# Tuning a minibinder against immunity protein 50

The target is immunity protein 50 of a polymorphic toxin system from Planococcaceae: MKEVIIKETDKLKGLKLRTAGRAANLFWLGFGEIIPITRRGETEEAPEFALHIQCAWRLSANFKIVVASQDLFVPRSDWAEDDEEFEWDIPGNNRFDERITDFLKVAAGTLFITEVQVDSLGGLKILMSNSFVLEVFPDSSEEWEFWRFFNRQQNSPHFVVSVNGVEYV

The starting design is a minibinder of 68 residues: MKKSKKSGMSKGEQKEVEEKLDKLTERIASKMFPRYENISGYTESELKHIYEHIKRMVKPILKKELGL

Here is the predicted structure of the unmutated complex.
């Protein structure tokens, strides 16, 4: 498992961070060159590589946490404390949406991956320029997909890491 | 109460409950997905994966809330 993950994630070395965001609690990042893709007969642009994370993670810089997976469930810093109930899944309401937006203002197209470290359980430590580090923590003993990695340009199978190990889908 | 309801079900009843759970999961996911379907730079297959992820996230929450 570990050697296969190292071989696959080695493809990330030197790539620029382009985009990041979420869909529900799935955290996605795009790396590499911007390439054309087709969606419903229309041409759009997307990063060459994608990493989708469905487990615990944190992004740090200079030994301080910039944003982490639990920030999704925390109100944004200027949340008005009134009668309105906090709903984390509404875009813009939570601390993650706020901090990932701020992060991208300075990081998109600027940061690049310098090293990827892999542990024996599918955990990742992705070192980037300017002392940024993304850490991915497989955090379930039950059937669950932790993360996947794929190349949009080659239309390759997705490389998937789950509690059961690795597979190409 | 939750445990007695679950432990008392036949195989046929368990299947019927699971089908209802899947329908409710589908209904909730279909209401959440429009928030994300306009994300730029995703192919149709990638959007389908996101939709399936939303269902995978929602279903365990529903089972817990319903005592299943």
């Amino acid at each position: 498992m570990k050697e296969v993950i190292i071989k696959e994630t080695d493809k990330l070395k030197g790539l620029k961070l382009r985009t990041a965001g979420r869909a529900a609690n799935l955290f996605w990042l795009g790396f590499g060159e911007i390439i054309p893709i087709t969606r419903r007969g229309e041409t759009e642009e997307a990063p060459e590589f994608a990493l989708h994370i469905q487990c615990a993670w944190r992004l740090s810089a200079n030994f301080k946490i910039v944003v982490a997976s639990q920030d999704l469930f925390v109100p944004r810093s200027d949340w008005a404390e009134d009668d309105e109930e906090f709903e984390w899944d509404i875009p813009g309401n939570n601390r993650f949406d706020e901090r990932i937006t701020d992060f991208l203002k300075v990081a998109a197209g600027t940061l690049f991956i310098t090293e990827v470290q892999v542990d024996s359980l599918g955990g990742l430590k992705i070192l980037m320029s300017n002392s940024f580090v993304l850490e991915v923590f497989p955090d379930s003993s039950e059937e669950w997909e932790f993360w996947r990695f794929f190349n949009r340009q080659q239309n390759s199978p997705h490389f998937v890491v789950s509690v059961n190990g690795v597979e190409y889908v | 109460m939750k445990k007695s309801k679950k432990s008392g079900m036949s195989k046929g009843e368990q299947k019927e409950v699971e089908e209802k759970l899947d329908k409710l999961t589908e209904r909730i996911a279909s209401k959440m997905f429009p928030r994300y379907e306009n994300i730029s730079g995703y192919t149709e297959s990638e959007l389908k994966h996101i939709y399936e992820h939303i269902k995978r996230m929602v279903k365990p929450i529903l089972k817990k809330e319903l005592g299943l």

The site spans several target strands and their adjoining loops. It offers aromatic surfaces (Trp28, His52, Trp88, Phe150), a shallow patch at Ala23 and Ala24, and charged groups including Arg39, Arg40, Asp89 and Arg152. The binder meets it with the end of its first helix, a connecting loop and its second helix. All structures and binding outcomes here are predicted by a model, and none is an experimental result.

## The binder loop and its flanks

Trial 1 puts aspartate in place of Tyr42 and valine in place of Thr43, both in the binder loop. The variant is far less likely to bind than the starting design, by the model. Tyr42 lies against target Trp28 and His52 and hydrogen bonds to the latter, while Thr43 only grazes the surface. The variant cannot be placed reliably. Losing a ring beside aromatic partners is a plausible cause, though the mutations are not separated.

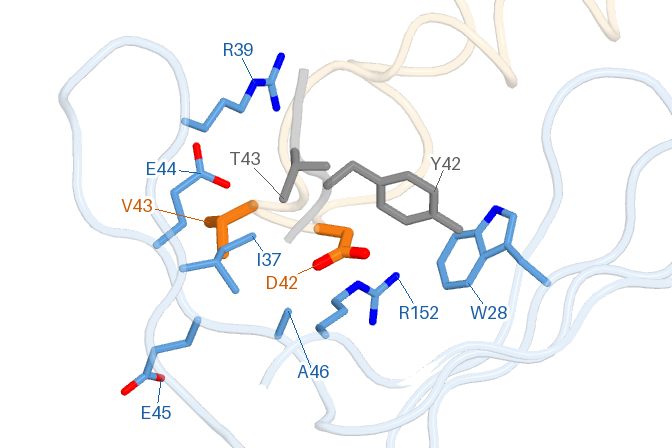
Aspartate in place of Tyr42 and valine in place of Thr43, overlaid on the earlier pose near target Trp28, Ile37 and Arg39, with old side chains gray, new ones orange and target residues blue. Dashes in these pictures mark polar contacts in a single prediction; a bond that most other predictions lack is treated as absent in the text.

Trial 2 gives the binder lysine in place of Arg35, arginine in place of Ile39 and alanine in place of Glu46. It comes out far behind in the prediction. In the incumbent, the best design so far, Arg35 and Glu46 form salt bridges from either side of the loop to target Asp89 and Arg152, and Ile39 rests on target Trp28. No dependable complex emerges. Removing an acid and adding a base may both be unwelcome near the target's arginines.

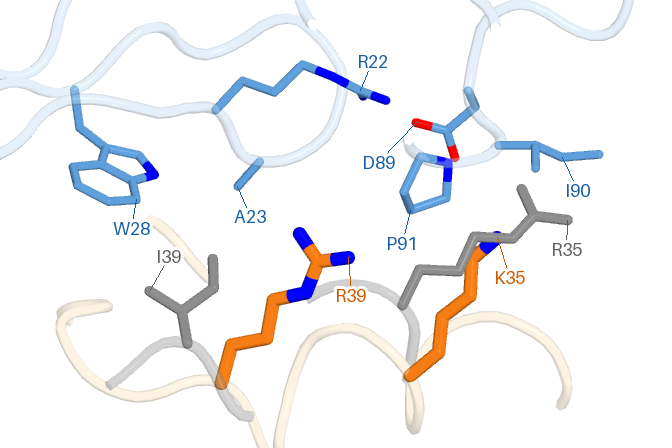
Arginine in place of Ile39 and lysine in place of Arg35, with target Arg22, Trp28 and Asp89.

Trial 3 uses proline in place of Gly41 in the loop and phenylalanine in place of Met57 in the second helix. This design is expected to be a stronger binder. Pro41 trades glycine's backbone hydrogen bond to target Glu44 for packing against target Glu44 and Ala46. Phe57 keeps methionine's contacts with target Asn25 and Trp88, though not Ala24. Nearby, binder Glu37 and Asn38 gain polar contacts with target Arg40 and Arg39, while binder Tyr36 loses hydrogen bonds and settles against target Asp89. Proline may stiffen the loop, and phenylalanine may suit the neighbouring tryptophan. Neither is isolated, and both carry forward.

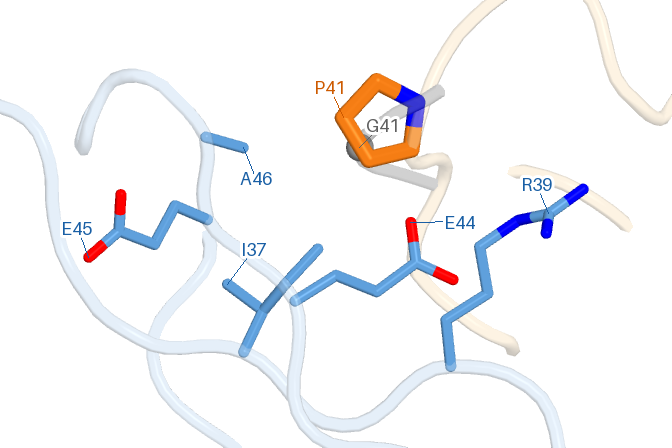
Proline in place of Gly41, with target Ile37, Glu44 and Ala46.

## The helices facing target His52 and Asp89

Trial 4 shortens two side chains on the second helix, with aspartate in place of Glu46 and serine in place of His49. The prediction puts it behind the incumbent. Asp46 preserves the contacts with target His52 and Phe150 and the salt bridge to target Arg152. Ser49 still reaches target His52, but lacks histidine's hydrogen bonds to target Gln54, Glu145 and Arg148. That thinner network seems the likelier cost.

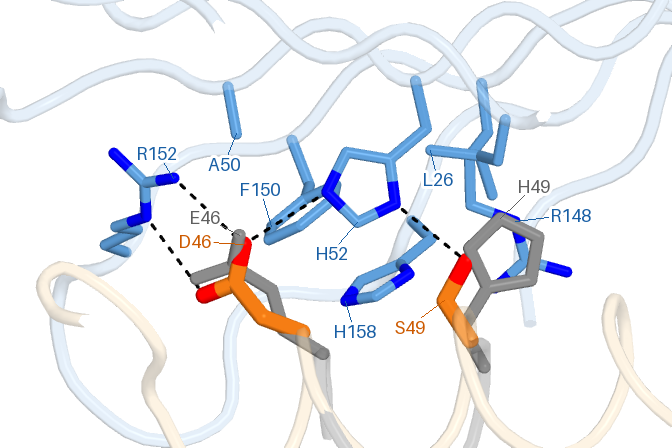
Aspartate in place of Glu46 and serine in place of His49, with target His52, Arg148, Phe150 and Arg152.

Trial 5 pairs tyrosine in place of Asn38 with aspartate in place of Glu46. A weaker binder is expected. In the loop, Asn38 hydrogen bonds to target Arg39 and Arg40, whereas tyrosine merely leans on the latter. Binder Tyr42 also loses its backbone bond to target Arg39. Asp46 keeps its salt bridge, so the disturbed loop is the more probable explanation.

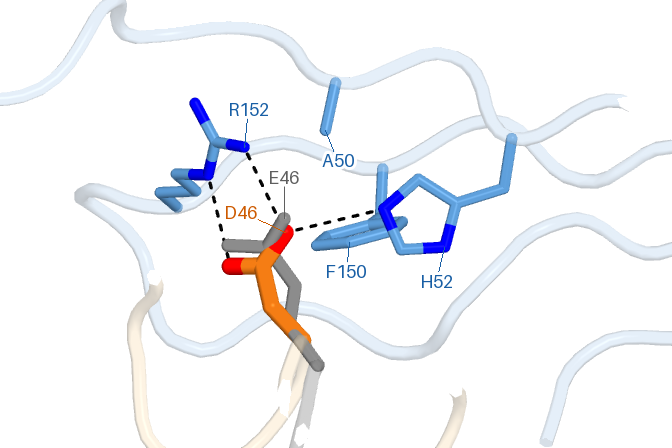
Aspartate in place of Glu46, with target Ala50, His52, Phe150 and Arg152.

Trial 6 places valine in place of Tyr36 and glycine in place of the binder's Glu44. By the model, binding becomes much less likely. Tyr36, on the first helix, covers target Ala23 and Ala24 and hydrogen bonds to target Asp89, while binder Glu44 bonds to the backbone of target Arg40. The variant has no trustworthy placement. Valine's shorter reach could contribute, as could glycine's tendency to loosen a helix.

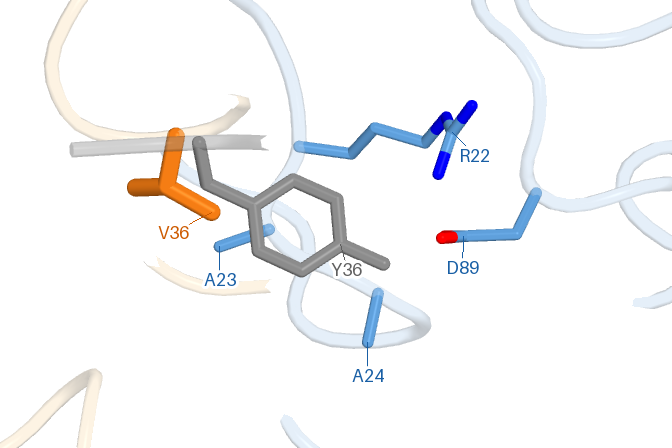
Valine in place of Tyr36, with target Arg22, Ala23, Ala24 and Asp89.

Trial 7 combines isoleucine in place of Lys20, lysine in place of Glu26 and serine in place of His49. This binder falls behind in the prediction. The first two positions, on the first helix, make no lasting target contact before or after. Of histidine's hydrogen bonds, Ser49 retains only that to target Arg148. Together with trial 4, this suggests that serine is too short to link the polar groups that histidine spans.

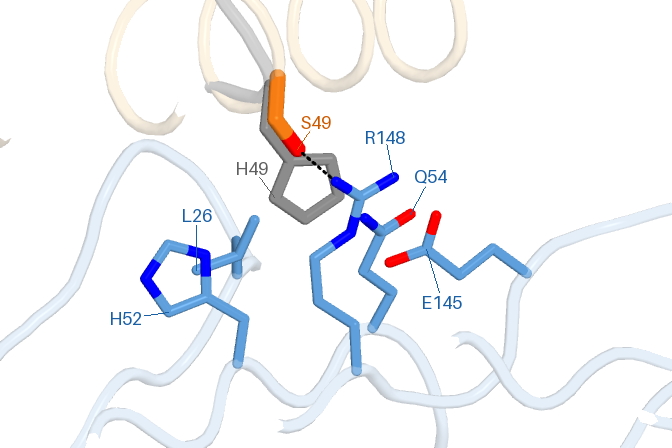
Serine in place of His49, with target His52, Gln54, Glu145 and Arg148.

## From the loop along the second helix

Trial 8 introduces threonine in place of Ile39, histidine in place of Tyr42 and glutamine in place of Lys55. The resulting design is more likely to bind, by the model. His42 keeps tyrosine's packing against target Trp28 and its backbone bond to target Arg39, but drops the hydrogen bond to the tryptophan. Thr39 brushes target Arg22 and Trp28, where the incumbent's isoleucine has no steady contact. Position 55 stays off the interface, and binder Phe57 gains contact with target Ala24. These small shifts do not clearly explain the gain. All three mutations join the incumbent.

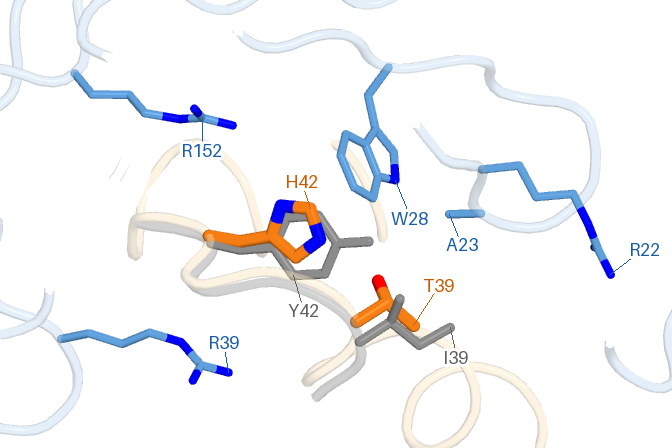
Histidine in place of Tyr42 and threonine in place of Ile39, with target Arg22, Trp28 and Arg39.

Trial 9 tests threonine in place of Glu46 and glutamate in place of Arg56. It is expected to be a much weaker binder. Glu46 normally engages target His52, Phe150 and Arg152, and Arg56 lies against target Trp144. The new contacts are too uncertain to read. Threonine cannot form the salt bridge, and the reversed charge at 56 may be unfavorable near target Glu145.

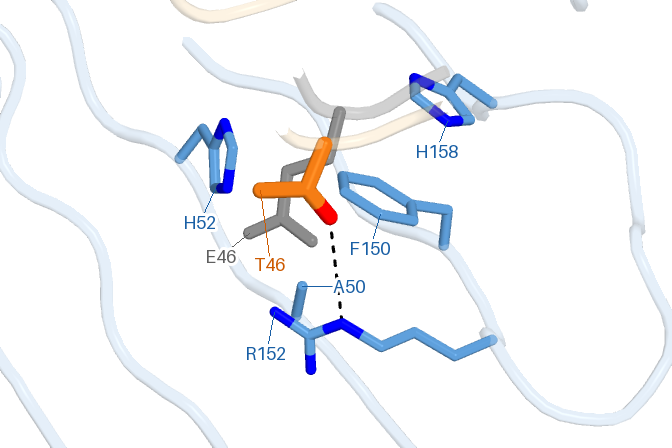
Threonine in place of Glu46, with target His52, Phe150 and Arg152.

Trial 10 has valine in place of Glu46, glutamate in place of Leu47 and methionine in place of His53, all on the second helix. It lands far behind in the prediction, without a reliable pose. Leu47 only skims target Arg39, but His53 hydrogen bonds to target Asn25 and Gln54, and Glu46 pairs with target Arg152. Nonpolar replacements at 46 and 53 probably leave those partners unsatisfied.

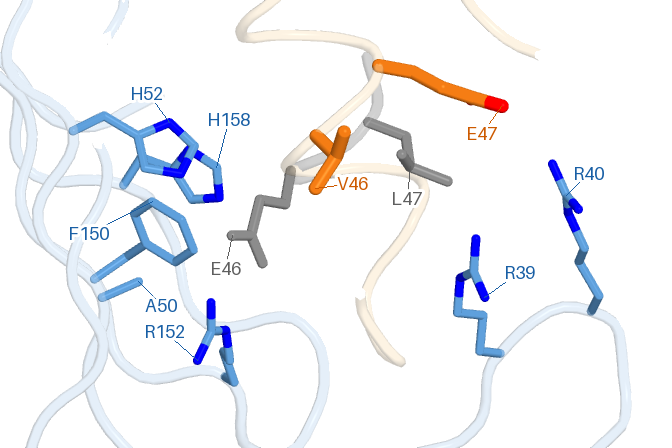
Valine in place of Glu46 and glutamate in place of Leu47, overlaid on the earlier pose with target Arg39, His52 and Arg152.

Trial 11 brings glycine in place of Ser45, aspartate in place of Glu46 and leucine in place of Ile54. The design comes out about level in the prediction, and the incumbent stays. Gly45 gives up serine's hydrogen bond to target His158, Leu54 comes lightly against target Ala23 and Ala24, and Asp46 reproduces glutamate's contacts. Binder Arg56 gains a salt bridge to target Glu145. Here the shorter acid appears sufficient.

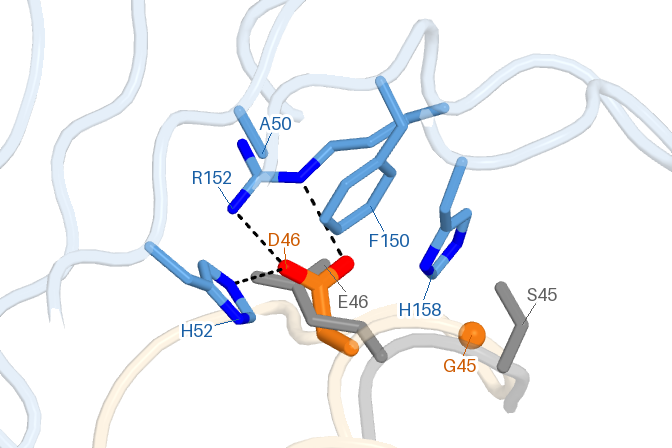
Aspartate in place of Glu46 and glycine in place of Ser45, with target His52, Arg152 and His158.

Trial 12 sets tryptophan in place of Glu46, glutamine in place of His49 and serine in place of His53. The model finds this variant far less likely to bind and settles on no clear complex. The original binder residues form a polar network running from target Arg152 through His52 to Gln54 and Asn25. A bulky neutral ring and two lost histidines plausibly break it, though their shares are unknown.

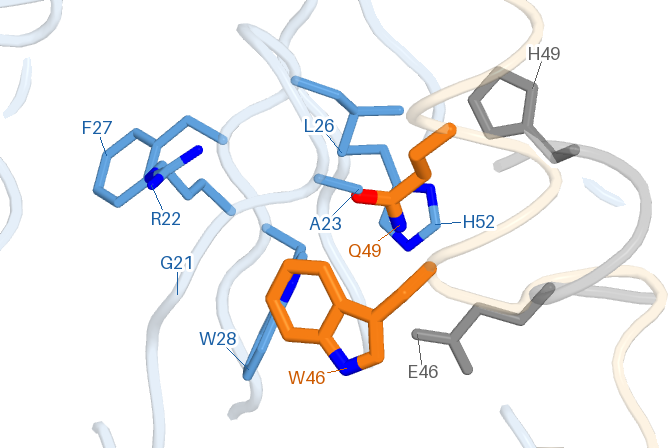
Glutamine in place of His49 and tryptophan in place of Glu46, overlaid on the earlier pose with target Leu26, Trp28 and His52.

Trial 13 gives the binder valine in place of Glu44, valine in place of Leu47 and histidine in place of Phe57. Much weaker binding is expected. Positions 44 and 47 have only marginal contacts to begin with. His57 still meets target Ala24 and Trp88 but leaves Asn25, and binder Glu37 and Asn38 lose hydrogen bonds to target Arg39, although Glu37 gains a salt bridge there. The more polar ring may suit this patch poorly, and the beta-branched valines may destabilize the helix.

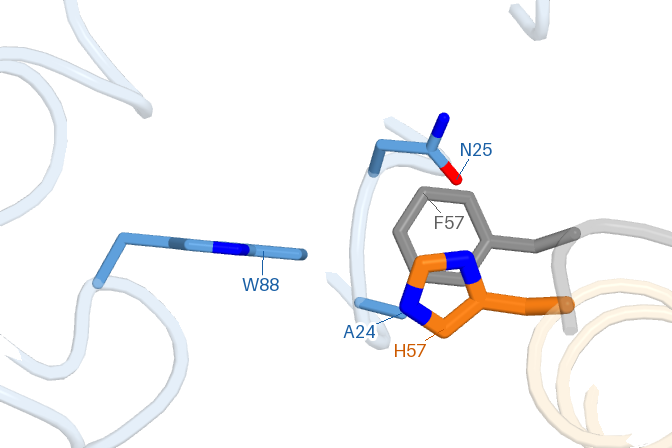
Histidine in place of Phe57, with target Ala24, Asn25 and Trp88.

## The end of the first helix and the wider interface

Trial 14 alters the first helix with phenylalanine in place of Met32, isoleucine in place of Arg35 and phenylalanine in place of Tyr36. The prediction leaves it far behind. Position 32 remains peripheral, Ile35 loses the salt bridge to target Asp89, and Phe36 only grazes target Arg22, without tyrosine's packing or hydrogen bonds. The binder's neighbouring hydrogen bonds to target Arg39 also disappear. The grip on target Asp89 may therefore help position this whole segment.

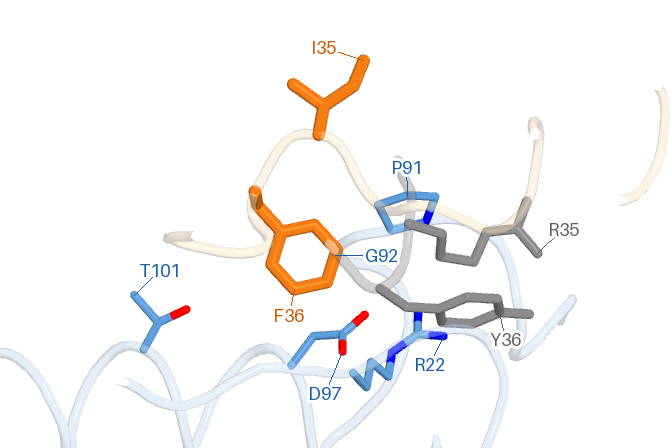
Phenylalanine in place of Tyr36 and isoleucine in place of Arg35, with the old binder overlaid on the new pose near target Arg22 and Pro91.

Trial 15 uses phenylalanine in place of Tyr36, isoleucine in place of Pro41 and arginine in place of Phe57. This is expected to be a far weaker binder. Phe36 rests on target Arg22 and Ala23 but has no hydroxyl for hydrogen bonding, and binder Arg35 loses target Asp89. Arg57 leaves target Trp88 for Trp144 and the backbone of Gln54. Ile41 finds new contacts, including target Trp28 and Pro47, which apparently do not compensate.

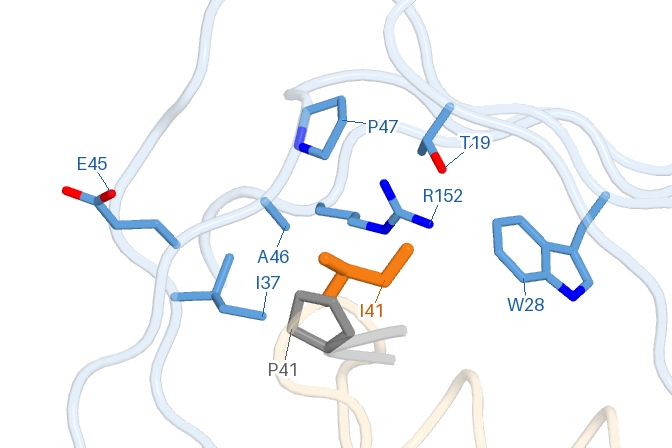
Isoleucine in place of Pro41, with target Trp28, Ala46, Pro47 and Arg152.

Trial 16 puts methionine in place of Lys6 and aspartate in place of Glu46. By the model, it is about as likely to bind as the incumbent, which is kept. Position 6, near the binder's N-terminus, has no steady target contact in either form. Asp46 again holds target His52, Phe150 and Arg152, suggesting that the accompanying mutations account for the setbacks in trials 4 and 5.

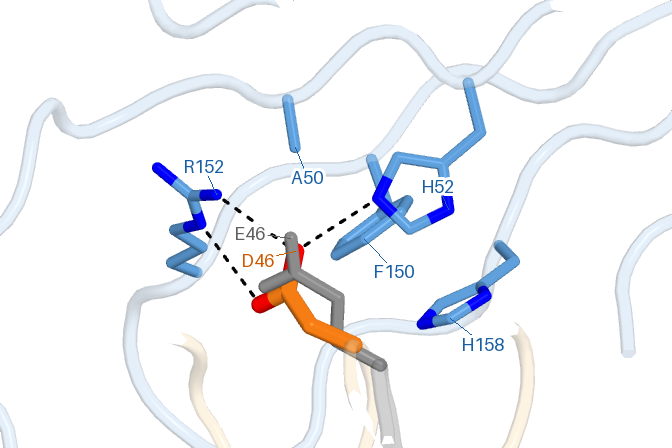
Aspartate in place of Glu46, with target His52, Phe150, Arg152 and His158.

Trial 17 combines alanine in place of Arg35, glutamine in place of Glu37 and valine in place of Thr39. This binder comes out far behind in the prediction. Ala35 and Gln37 disengage, losing the salt bridges to target Asp89 and Arg40, while Val39 remains in faint contact with target Trp28. Binder Glu44 takes up the bridge to target Arg40, but this seemingly cannot replace the first helix's charged anchors.

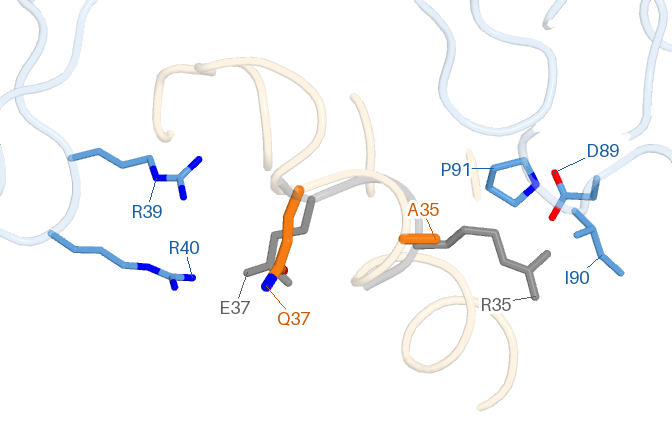
Glutamine in place of Glu37 and alanine in place of Arg35, with target Arg39, Arg40 and Asp89.

## The whole interface

The best design overall is the one from trial 8: MKKSKKSGMSKGEQKEVEEKLDKLTERIASKMFPRYENTSPHTESELKHIYEHIQRFVKPILKKELGL

It carries Thr39, Pro41, His42, Gln55 and Phe57, and is expected to be a much stronger binder than the starting design. Its interface is predicted with confidence.

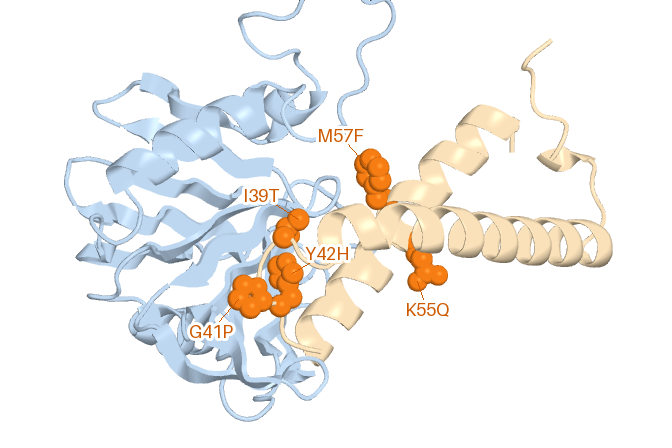
The final complex, with the target pale blue, the binder pale orange and side chains that differ from the start as orange spheres.

On the binder's first helix, the predictions favor Arg35 and the hydroxyl-bearing Tyr36 facing target Asp89, with acidic Glu37 beside target Arg40. In the loop, they favor proline at 41, a ring at 42 against target Trp28, and Asn38 bonded to target Arg39. On the second helix, they favor an acid of either length at 46 for target Arg152, histidines at 49 and 53 for the polar network around target Gln54, and phenylalanine at 57 against target Trp88.

Because every trial combines mutations, these preferences are inferences. The predictions argue against neutralizing the salt bridges, shrinking the helix histidines to serine, removing the hydroxyl of Tyr36, putting aspartate at 42 or placing a polar side chain at 57.